# Changing an antibody Fv against transcription elongation factor 1 homolog

The target was transcription elongation factor 1 homolog from Protostomia, a small zinc-binding protein associated with RNA polymerase II. The modelled site covered two cysteine-containing loops and one face of the C-terminal helix.

Target sequence: MGRRKSKRKPPPKKKLTEPLAEQFNCPFCSYNSSCEVKMDKRRNLAKITCRVCQEDFKTIIHYLSEPIDVYNDWIDMCEAKN

Starting Fv: VH: QVQLQQSGPGLVKPSGTLSLTCAVSGASLTRLQYLSWVRQSPGRGLEWIGGIIVGVMTVYSPSLKSRVTMSVDQPKNQFSLHLTSVTAADTAVYYCARDYNNTVYWGQGTLVTVSS VL: DIQLTQSPSSLSVSVGDRVTITCRASQAIGLALAWYQQKPGKAPKLLLYAASDLQSGVPSRFSGSGSGTDFTLTISSLQPEDFATYYCQHLSKKHFFGGGTKVEIK

This is the structural model for those sequences.
């Protein structure tokens, strides 16, 4: 009885692209769950973008940064410039 | 059900200050809600006056920026409009609105007349 | 700042007609456009959010399309209650309106 390769569970898919788990409301257009964070922890960079109004924010991150930290940094930047 | 109830005087003297309040019931005014004032002169289109992104920022129409102030009072669940140095050109129906989660609620409208 | 140009400014139509209203943005705005209906003496009523997202309770004869700079509101078969003025609105930091399109009975 040979082992079937299809029984081995693959690594989890990129959860950062799953819309419902990591989506944030856009502060500008008020569209729910329209903002998605893309993180490159190897380059210490992240970008958050609203798919509706295309407003975005780029920031420097570190290994322990999470998508919510990028979102909060964006909102803090908006508040500081006000 | 969310409701917006406007209050404030409907008659303002030239050079005076137009002041309106929008009271919200059925939902609390929380961070990231978009609160706005919009006006419409008789027989004219809609004009956006300004918006508050609660806890984040306030933005005003460039044509009114020098004369307009908006504020939110979260404990009272209200937000307000102040427009200074009014003239007959400021005579309009004024609306408040709240945008959140792909939907909007509007106040009933207040006709403000600037007596010339 | 974004300028929205609606066309036509008015049109005369009959019940049952297909109505098309356009909104052009001065710069690309993605999907950040709403459509409103307003009748005399009433607050505006939201029809479509994010260019094409039909609001709850709005009849399916209303539809929206477009992205970037060119947007269209379509009423597939005009009903008597659809005679009104229609506005587009930009959905970003500043919520500028288009100039409006009055749809009136022929």
């Amino acid at each position: 009885m040979g082992r079937r390769k299809s029984k081995r569970k693959p690594p989890p898919k990129k959860k950062l692209t799953e819309p419902l788990a990591e989506q944030f409301n856009c502060p500008f257009c008020s569209y729910n769950s329209s903002c998605e964070v893309k993180m490159d922890k190897r380059r210490n960079l992240a970008k958050i973008t609203c798919r509706v109004c295309q407003e975005d924010f780029k920031t420097i991150i570190h290994y322990l940064s999470e998508p919510i930290d990028v979102y909060n940094d964006w909102i803090d930047m908006c508040e500081a410039k006000n | 059900q969310v409701q917006l109830q406007q209050s404030g005087p409907g008659l303002v003297k030239p050079s005076g200050t137009l002041s309106l309040t929008c009271a919200v019931s059925g939902a609390s005014l929380t961070r990231l809600q978009y609160l706005s004032w919009v006006r419409q002169s008789p027989g004219r289109g809609l004009e956006w006056i300004g918006g508050i992104i609660v806890g984040v920022m306030t933005v005003y129409s460039p044509s009114l920026k020098s004369r307009v102030t908006m504020s939110v009072d979260q404990p009272k669940n209200q937000f307000s409009l102040h427009l200074t140095s009014v003239t007959a050109a400021d005579t309009a129906v004024y609306y408040c609105a709240r945008d959140y989660n792909n939907t909007v609620y509007w106040g009933q409208g207040t006709l403000v007349t600037v007596s010339s | 700042d974004i300028q929205l140009t609606q066309s036509p400014s008015s049109l005369s139509v009959s019940v049952g007609d297909r109505v098309t209203i356009t909104c052009r943005a001065s710069q690309a705005i993605g999907l950040a456009l709403a459509w409103y209906q307003q009748k005399p003496g009433k607050a505006p009523k939201l029809l479509l959010y994010a260019a094409s997202d039909l609001q709850s309770g709005v009849p399916s004869r209303f539809s929206g399309s477009g992205s970037g700079t060119d947007f269209t509101l379509t009423i597939s078969s005009l009903q008597p209650e659809d005679f009104a003025t229609y506005y587009c609105q930009h959905l970003s930091k500043k919520h500028f309106f288009g100039g409006g399109t009055k749809v009136e009975i022929k």

Residues are numbered sequentially along each chain, not by an antibody scheme. All structures and outcomes came from computation, and none was measured experimentally.

## Light-chain Leu91 to Glu

Changing light-chain Leu91 to Glu was predicted to weaken binding. This CDR-L3 leucine had rested against target Cys29, whereas glutamate hydrogen-bonded to target Tyr31. Two bonds to the backbone of that loop were lost, from heavy-chain Asn102 and light-chain Tyr49, so the charge probably disturbed the loop's seating.

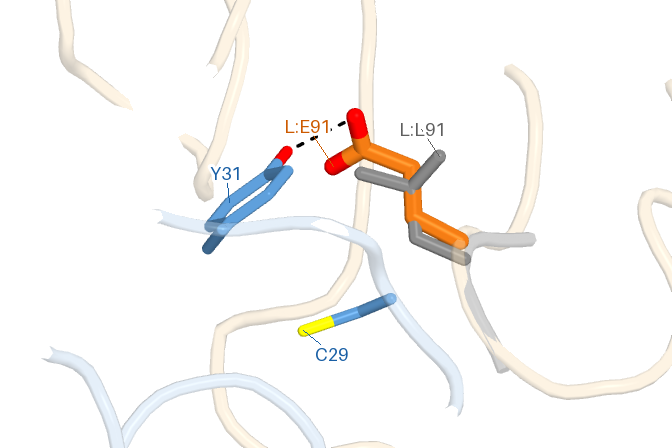
Light-chain Leu91 to Glu beside target Cys29 and Tyr31, with the old side chain gray, the new one orange and target residues blue. Throughout, dashed lines are the polar contacts of just the one model drawn; a bond that most other predictions lack is treated as absent in the text.

## Heavy-chain Gly55 to Tyr and light-chain Ala50 to Tyr

With tyrosines replacing heavy-chain Gly55 and light-chain Ala50, the variant was less likely to bind, by the model. Light-chain Tyr50 added hydrogen bonds to the backbone of target Cys29 and Tyr31, while heavy-chain Tyr55 only grazed target Glu79. Heavy-chain Arg31 lost its salt bridges to target Asp76 and Glu79, which may have outweighed the gains. Neither change was tested alone.

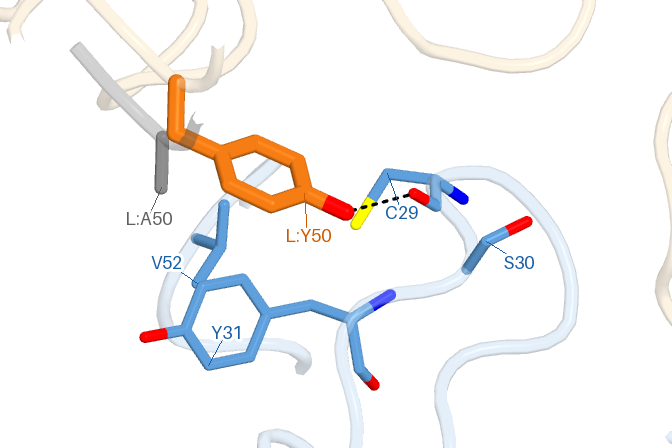
Light-chain Ala50 to Tyr with target Cys29, Ser30, Tyr31 and Val52.

## Heavy-chain Leu32 to Phe

Phenylalanine in place of heavy-chain Leu32 weakened predicted binding. The CDR-H1 leucine had lain against Tyr71 and Ile75 of the target helix. The ring kept Ile75 but traded Tyr71 for Pro27, and heavy-chain Ile53 and Thr58 lost contacts with target Pro27 and Asn82, respectively. The extra bulk may have displaced CDR-H2.

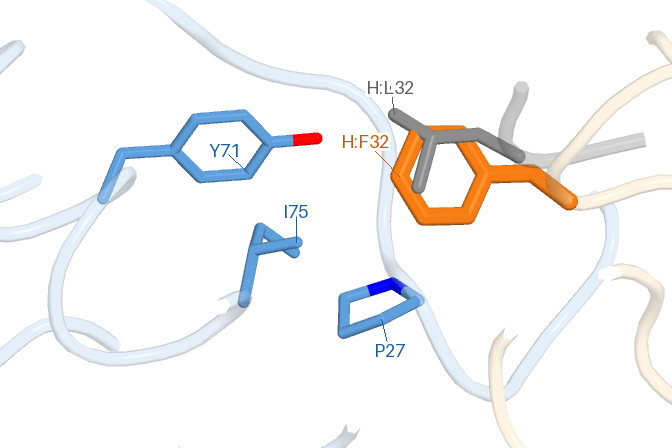
Heavy-chain Leu32 to Phe among target Pro27, Tyr71 and Ile75.

## Heavy-chain Arg31 to Leu and light-chain Leu31 to Ile

Combining heavy-chain Arg31 to Leu with light-chain Leu31 to Ile made modelled binding far less likely, and no reliable complex emerged. Leucine could not replace arginine's salt bridges to the acidic helix, and branched isoleucine may have strained the CDR-L1 backbone bond to target Val52. Either could have been responsible.

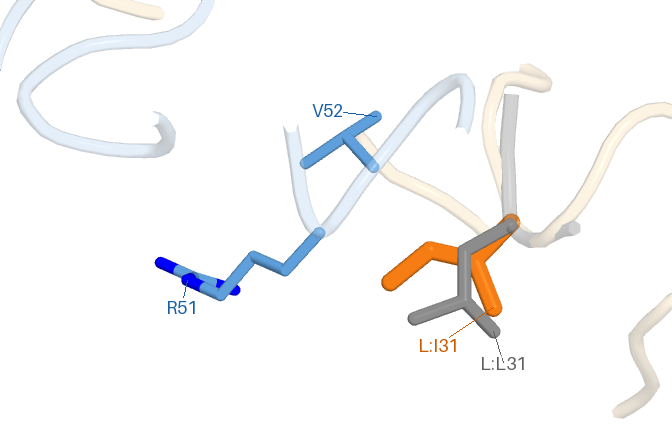
Light-chain Leu31 to Ile near target Arg51 and Val52.

## Light-chain Ala32 to Pro

Light-chain Ala32 to Pro was predicted to weaken binding greatly. The alanine had touched target Val52 and Cys53 and shared a backbone hydrogen bond with Val52. The variant could not be placed with confidence, but proline lacks an amide hydrogen and restricts the backbone, which plausibly spoiled that pairing.

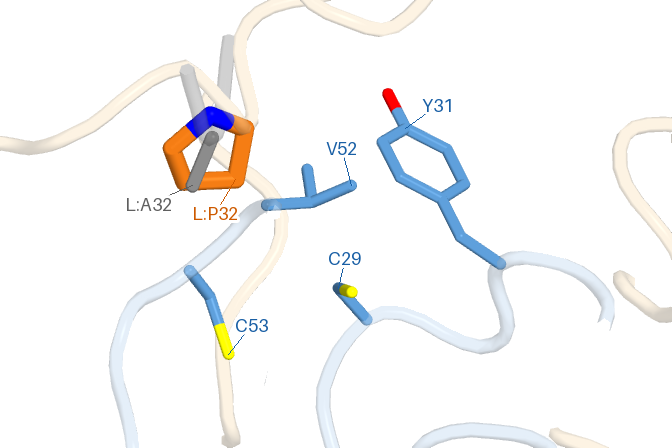
Light-chain Ala32 to Pro with target Cys29, Tyr31, Val52 and Cys53.

## Light-chain Leu91 to Ile

Swapping light-chain Leu91 for isoleucine left predicted binding about the same, and the change was not kept. Contact with target Cys29 survived, although a few contacts elsewhere dropped out. Alongside the glutamate result, this suggested that hydrophobic character mattered more here than exact shape.

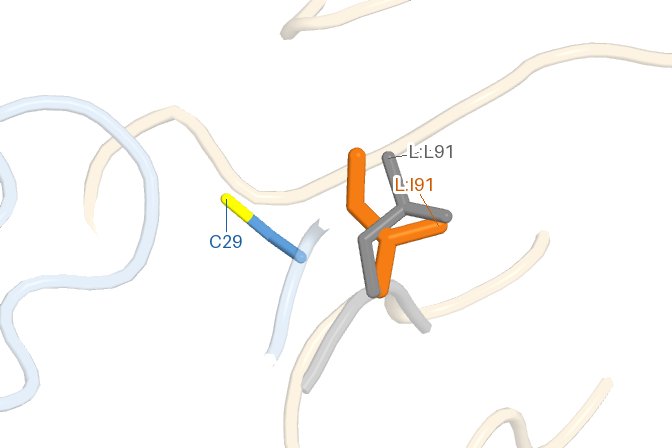
Light-chain Leu91 to Ile beside target Cys29.

## Heavy-chain Val56 to Asp and light-chain Lys93 to Asn

The variant carrying heavy-chain Val56 to Asp and light-chain Lys93 to Asn was much less likely to bind, by the model. The valine had covered target Ile75 and Cys78, and the lysine had leaned on target Phe28. Burying a carboxylate against that nonpolar helix face would be costly, but with paired changes and no dependable structure, the cause stayed uncertain.

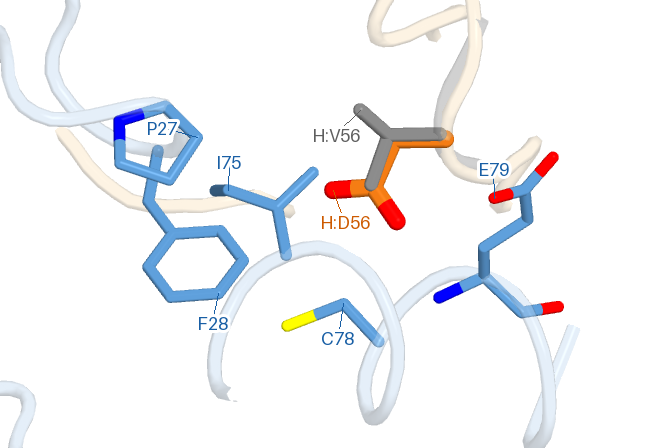
Heavy-chain Val56 to Asp, overlaid on the earlier design's pose, with target Pro27, Phe28, Ile75, Cys78 and Glu79.

## Light-chain Ser92 to Ala

Light-chain Ser92 to Ala made no appreciable difference to predicted binding, so serine stayed. Alanine gave up a hydrogen bond to target Glu55 and merely brushed target Phe28. That bond apparently contributed little, perhaps because water could substitute for it.

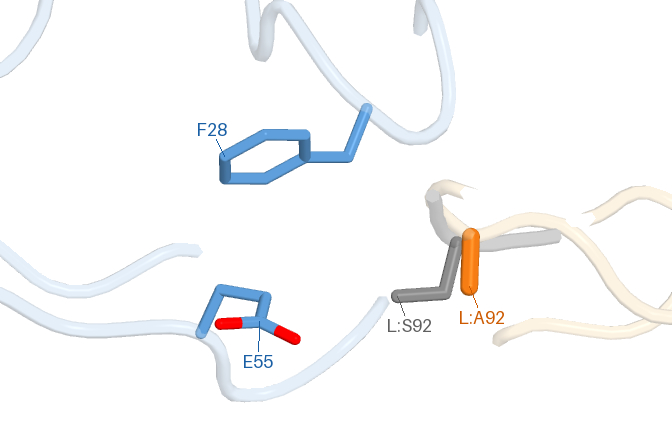
Light-chain Ser92 to Ala near target Phe28 and Glu55.

## Light-chain Ala32 to Ile

Predicted binding fell sharply when light-chain Ala32 became isoleucine, and the model found no trustworthy arrangement. Unlike proline, isoleucine retains its amide hydrogen. Together, the two variants suggested that the space against target Val52 and Cys53 suited only a small residue.

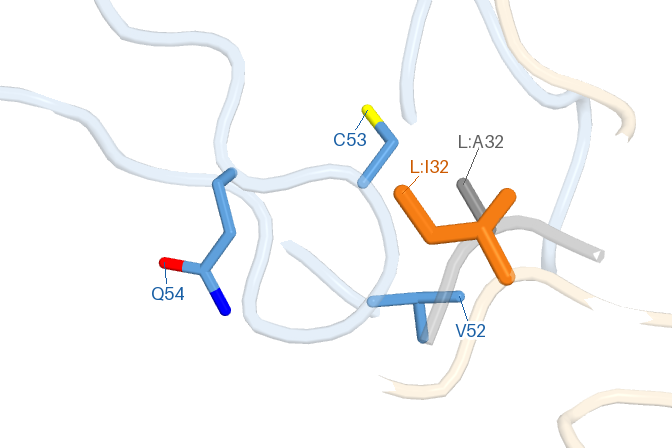
Light-chain Ala32 to Ile with target Val52, Cys53 and Gln54.

## Heavy-chain Leu35 to Val

Heavy-chain Leu35 to Val was predicted to strengthen binding, and this variant replaced the starting Fv as the best design so far. Neither side chain made steady contact with the target. Elsewhere, heavy-chain Val56 gained contact with target Glu79, while heavy-chain Arg31 lost its bridge to target Asp76. These shifts did not clearly explain the gain, which may have come from repacking within the antibody.

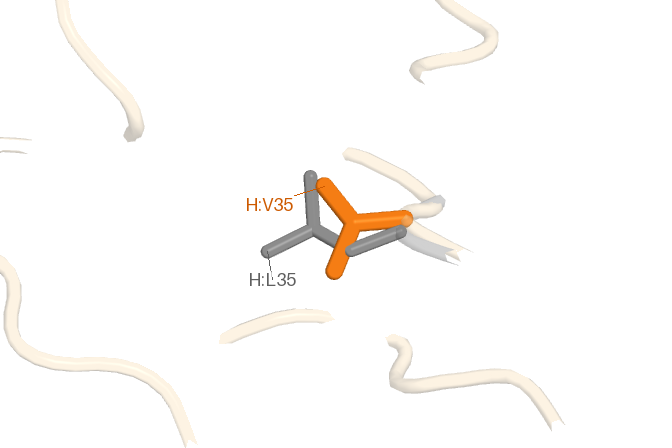
Heavy-chain Leu35 to Val, with no target residue close enough to draw.

## Heavy-chain Arg31 to His

On the Val35 background, heavy-chain Arg31 to His made binding far less likely, by the model. The salt bridge to target Glu79 became an ordinary hydrogen bond. Histidine is shorter and mostly uncharged at neutral pH, so this single change pointed to a need for charge, reach or both.

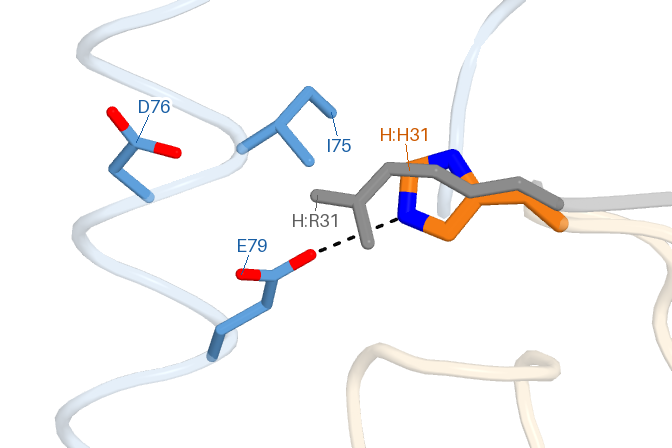
Heavy-chain Arg31 to His beside target Ile75, Asp76 and Glu79.

## Heavy-chain Asn102 to Leu

The model predicted weaker binding for heavy-chain Asn102 to Leu. The CDR-H3 leucine still lay against target Tyr31 and Asn32, but the hydrogen bonds to the backbone of target Ser30 and Asn32 disappeared. Nonpolar contact seemed a poor substitute along this polar stretch.

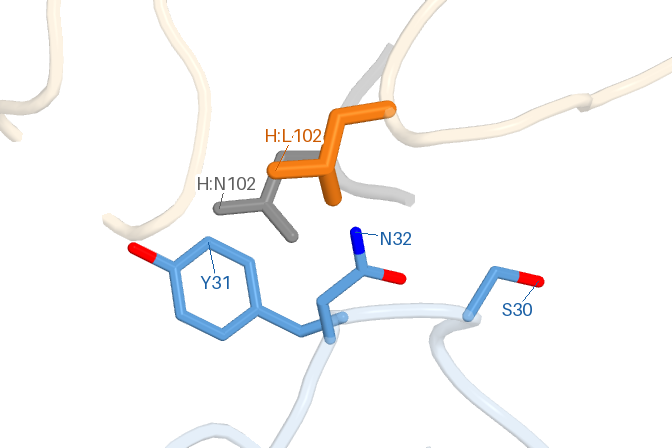
Heavy-chain Asn102 to Leu with target Ser30, Tyr31 and Asn32.

## Light-chain His95 to Arg

With light-chain His95 changed to arginine, the variant was more likely to bind, by the model, and became the best design so far. Arginine preserved the hydrogen bond to the backbone of target Phe28, then added contact with Cys29 and a hydrogen bond to Ser30. Its length and multiple donors probably let it engage more of the loop. Light-chain Ser92 lost its bond to target Glu55, which had already looked dispensable.

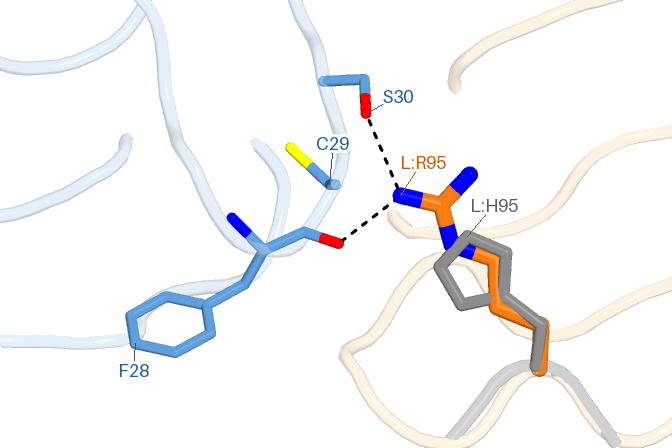
Light-chain His95 to Arg alongside target Phe28, Cys29 and Ser30.

## Heavy-chain Arg31 to Lys and light-chain Arg95 to Tyr

Heavy-chain Arg31 to Lys together with light-chain Arg95 to Tyr was predicted to weaken binding severely, so both arginines stayed. Lysine kept the salt bridge to target Glu79. Tyrosine bonded to the backbone of target Phe28 and Cys29 but gave up Ser30. Heavy-chain Leu32 also came away from target Tyr71 and Ile75, suggesting a poorer fit on the helix that could not be assigned to either change.

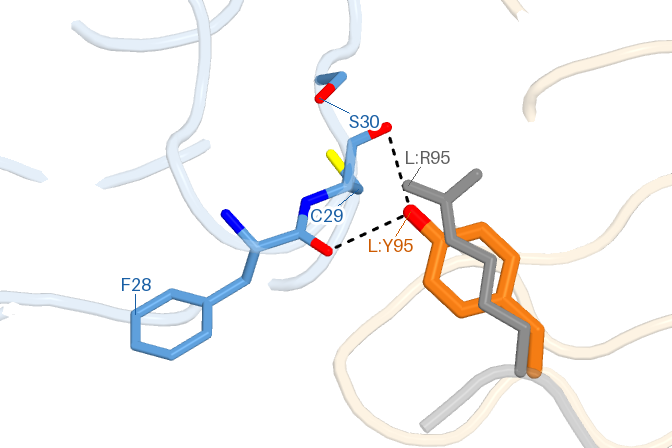
Light-chain Arg95 to Tyr with target Phe28, Cys29 and Ser30.

## Light-chain Ile29 to Val

Modelled binding was essentially unchanged by light-chain Ile29 to Val, which was not carried forward. Both residues only skimmed target Val52 and Cys53, so removing one carbon presumably cost little.

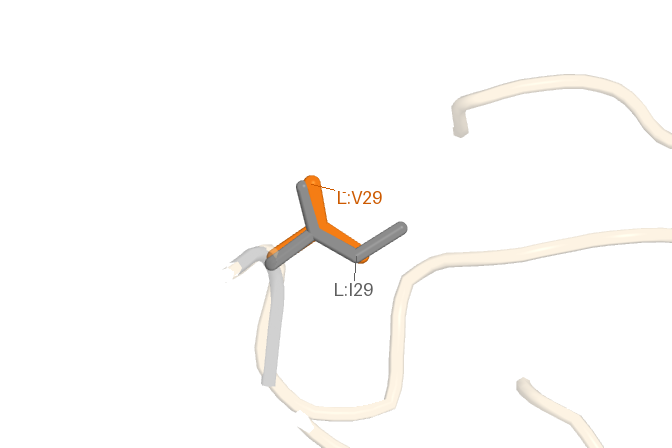
Light-chain Ile29 to Val, with no target residue near enough to show.

## Heavy-chain Asp99 to Tyr and light-chain Lys93 to Ile

Pairing heavy-chain Asp99 to Tyr with light-chain Lys93 to Ile strengthened predicted binding, and both were kept. Their own contacts, with target Ser30 and Phe28 respectively, became fainter. Heavy-chain Leu32 gained target Pro27, heavy-chain Asn101 moved its hydrogen bond from target Asn25 to Asn32, and light-chain Ala50 lost target Val52. The contacts offered no clear explanation. Removing two charges may have made the interface easier to bury, but neither change could be credited alone.

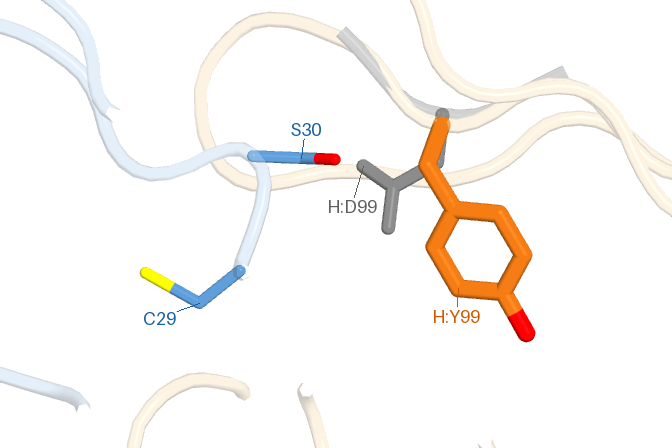
Heavy-chain Asp99 to Tyr near target Cys29 and Ser30.

## The final design and what the target wants

That variant was the best overall, and far more likely to bind than the starting Fv, by the model. It carried heavy-chain Leu35 to Val and Asp99 to Tyr, plus light-chain Lys93 to Ile and His95 to Arg, and its interface was predicted with confidence.

Final Fv: VH: QVQLQQSGPGLVKPSGTLSLTCAVSGASLTRLQYVSWVRQSPGRGLEWIGGIIVGVMTVYSPSLKSRVTMSVDQPKNQFSLHLTSVTAADTAVYYCARYYNNTVYWGQGTLVTVSS VL: DIQLTQSPSSLSVSVGDRVTITCRASQAIGLALAWYQQKPGKAPKLLLYAASDLQSGVPSRFSGSGSGTDFTLTISSLQPEDFATYYCQHLSIKRFFGGGTKVEIK

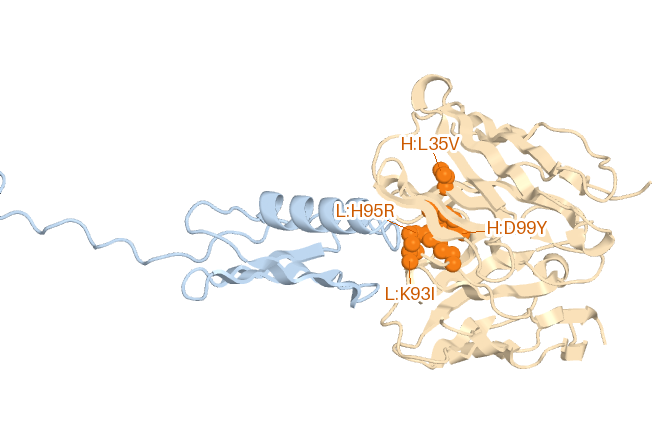
The final complex, with the target pale blue, the binder pale orange and side chains that differ from the start as orange spheres.

On the target helix, the predictions favored heavy-chain Arg31 opposite Glu79, with medium-sized aliphatic residues at heavy-chain 32 and 56 covering target Tyr71, Ile75 and Cys78. The bridge to target Asp76 appeared optional.

Along the target loop from Phe28 to Asn32, they favored hydrogen bonding from heavy-chain Asn102 and light-chain Arg95, with leucine or isoleucine at light-chain 91. At target Val52, they favored close backbone pairing with light-chain Leu31 and a small Ala32. Heavy-chain Val35 helped with no steady contact, and heavy-chain Tyr99 with light-chain Ile93 helped as a pair.

The predictions argued against proline or bulk at light-chain 32, phenylalanine at heavy-chain 32, acidic side chains on nonpolar contacts, a hydrophobic replacement for heavy-chain Asn102, and giving up heavy-chain Arg31.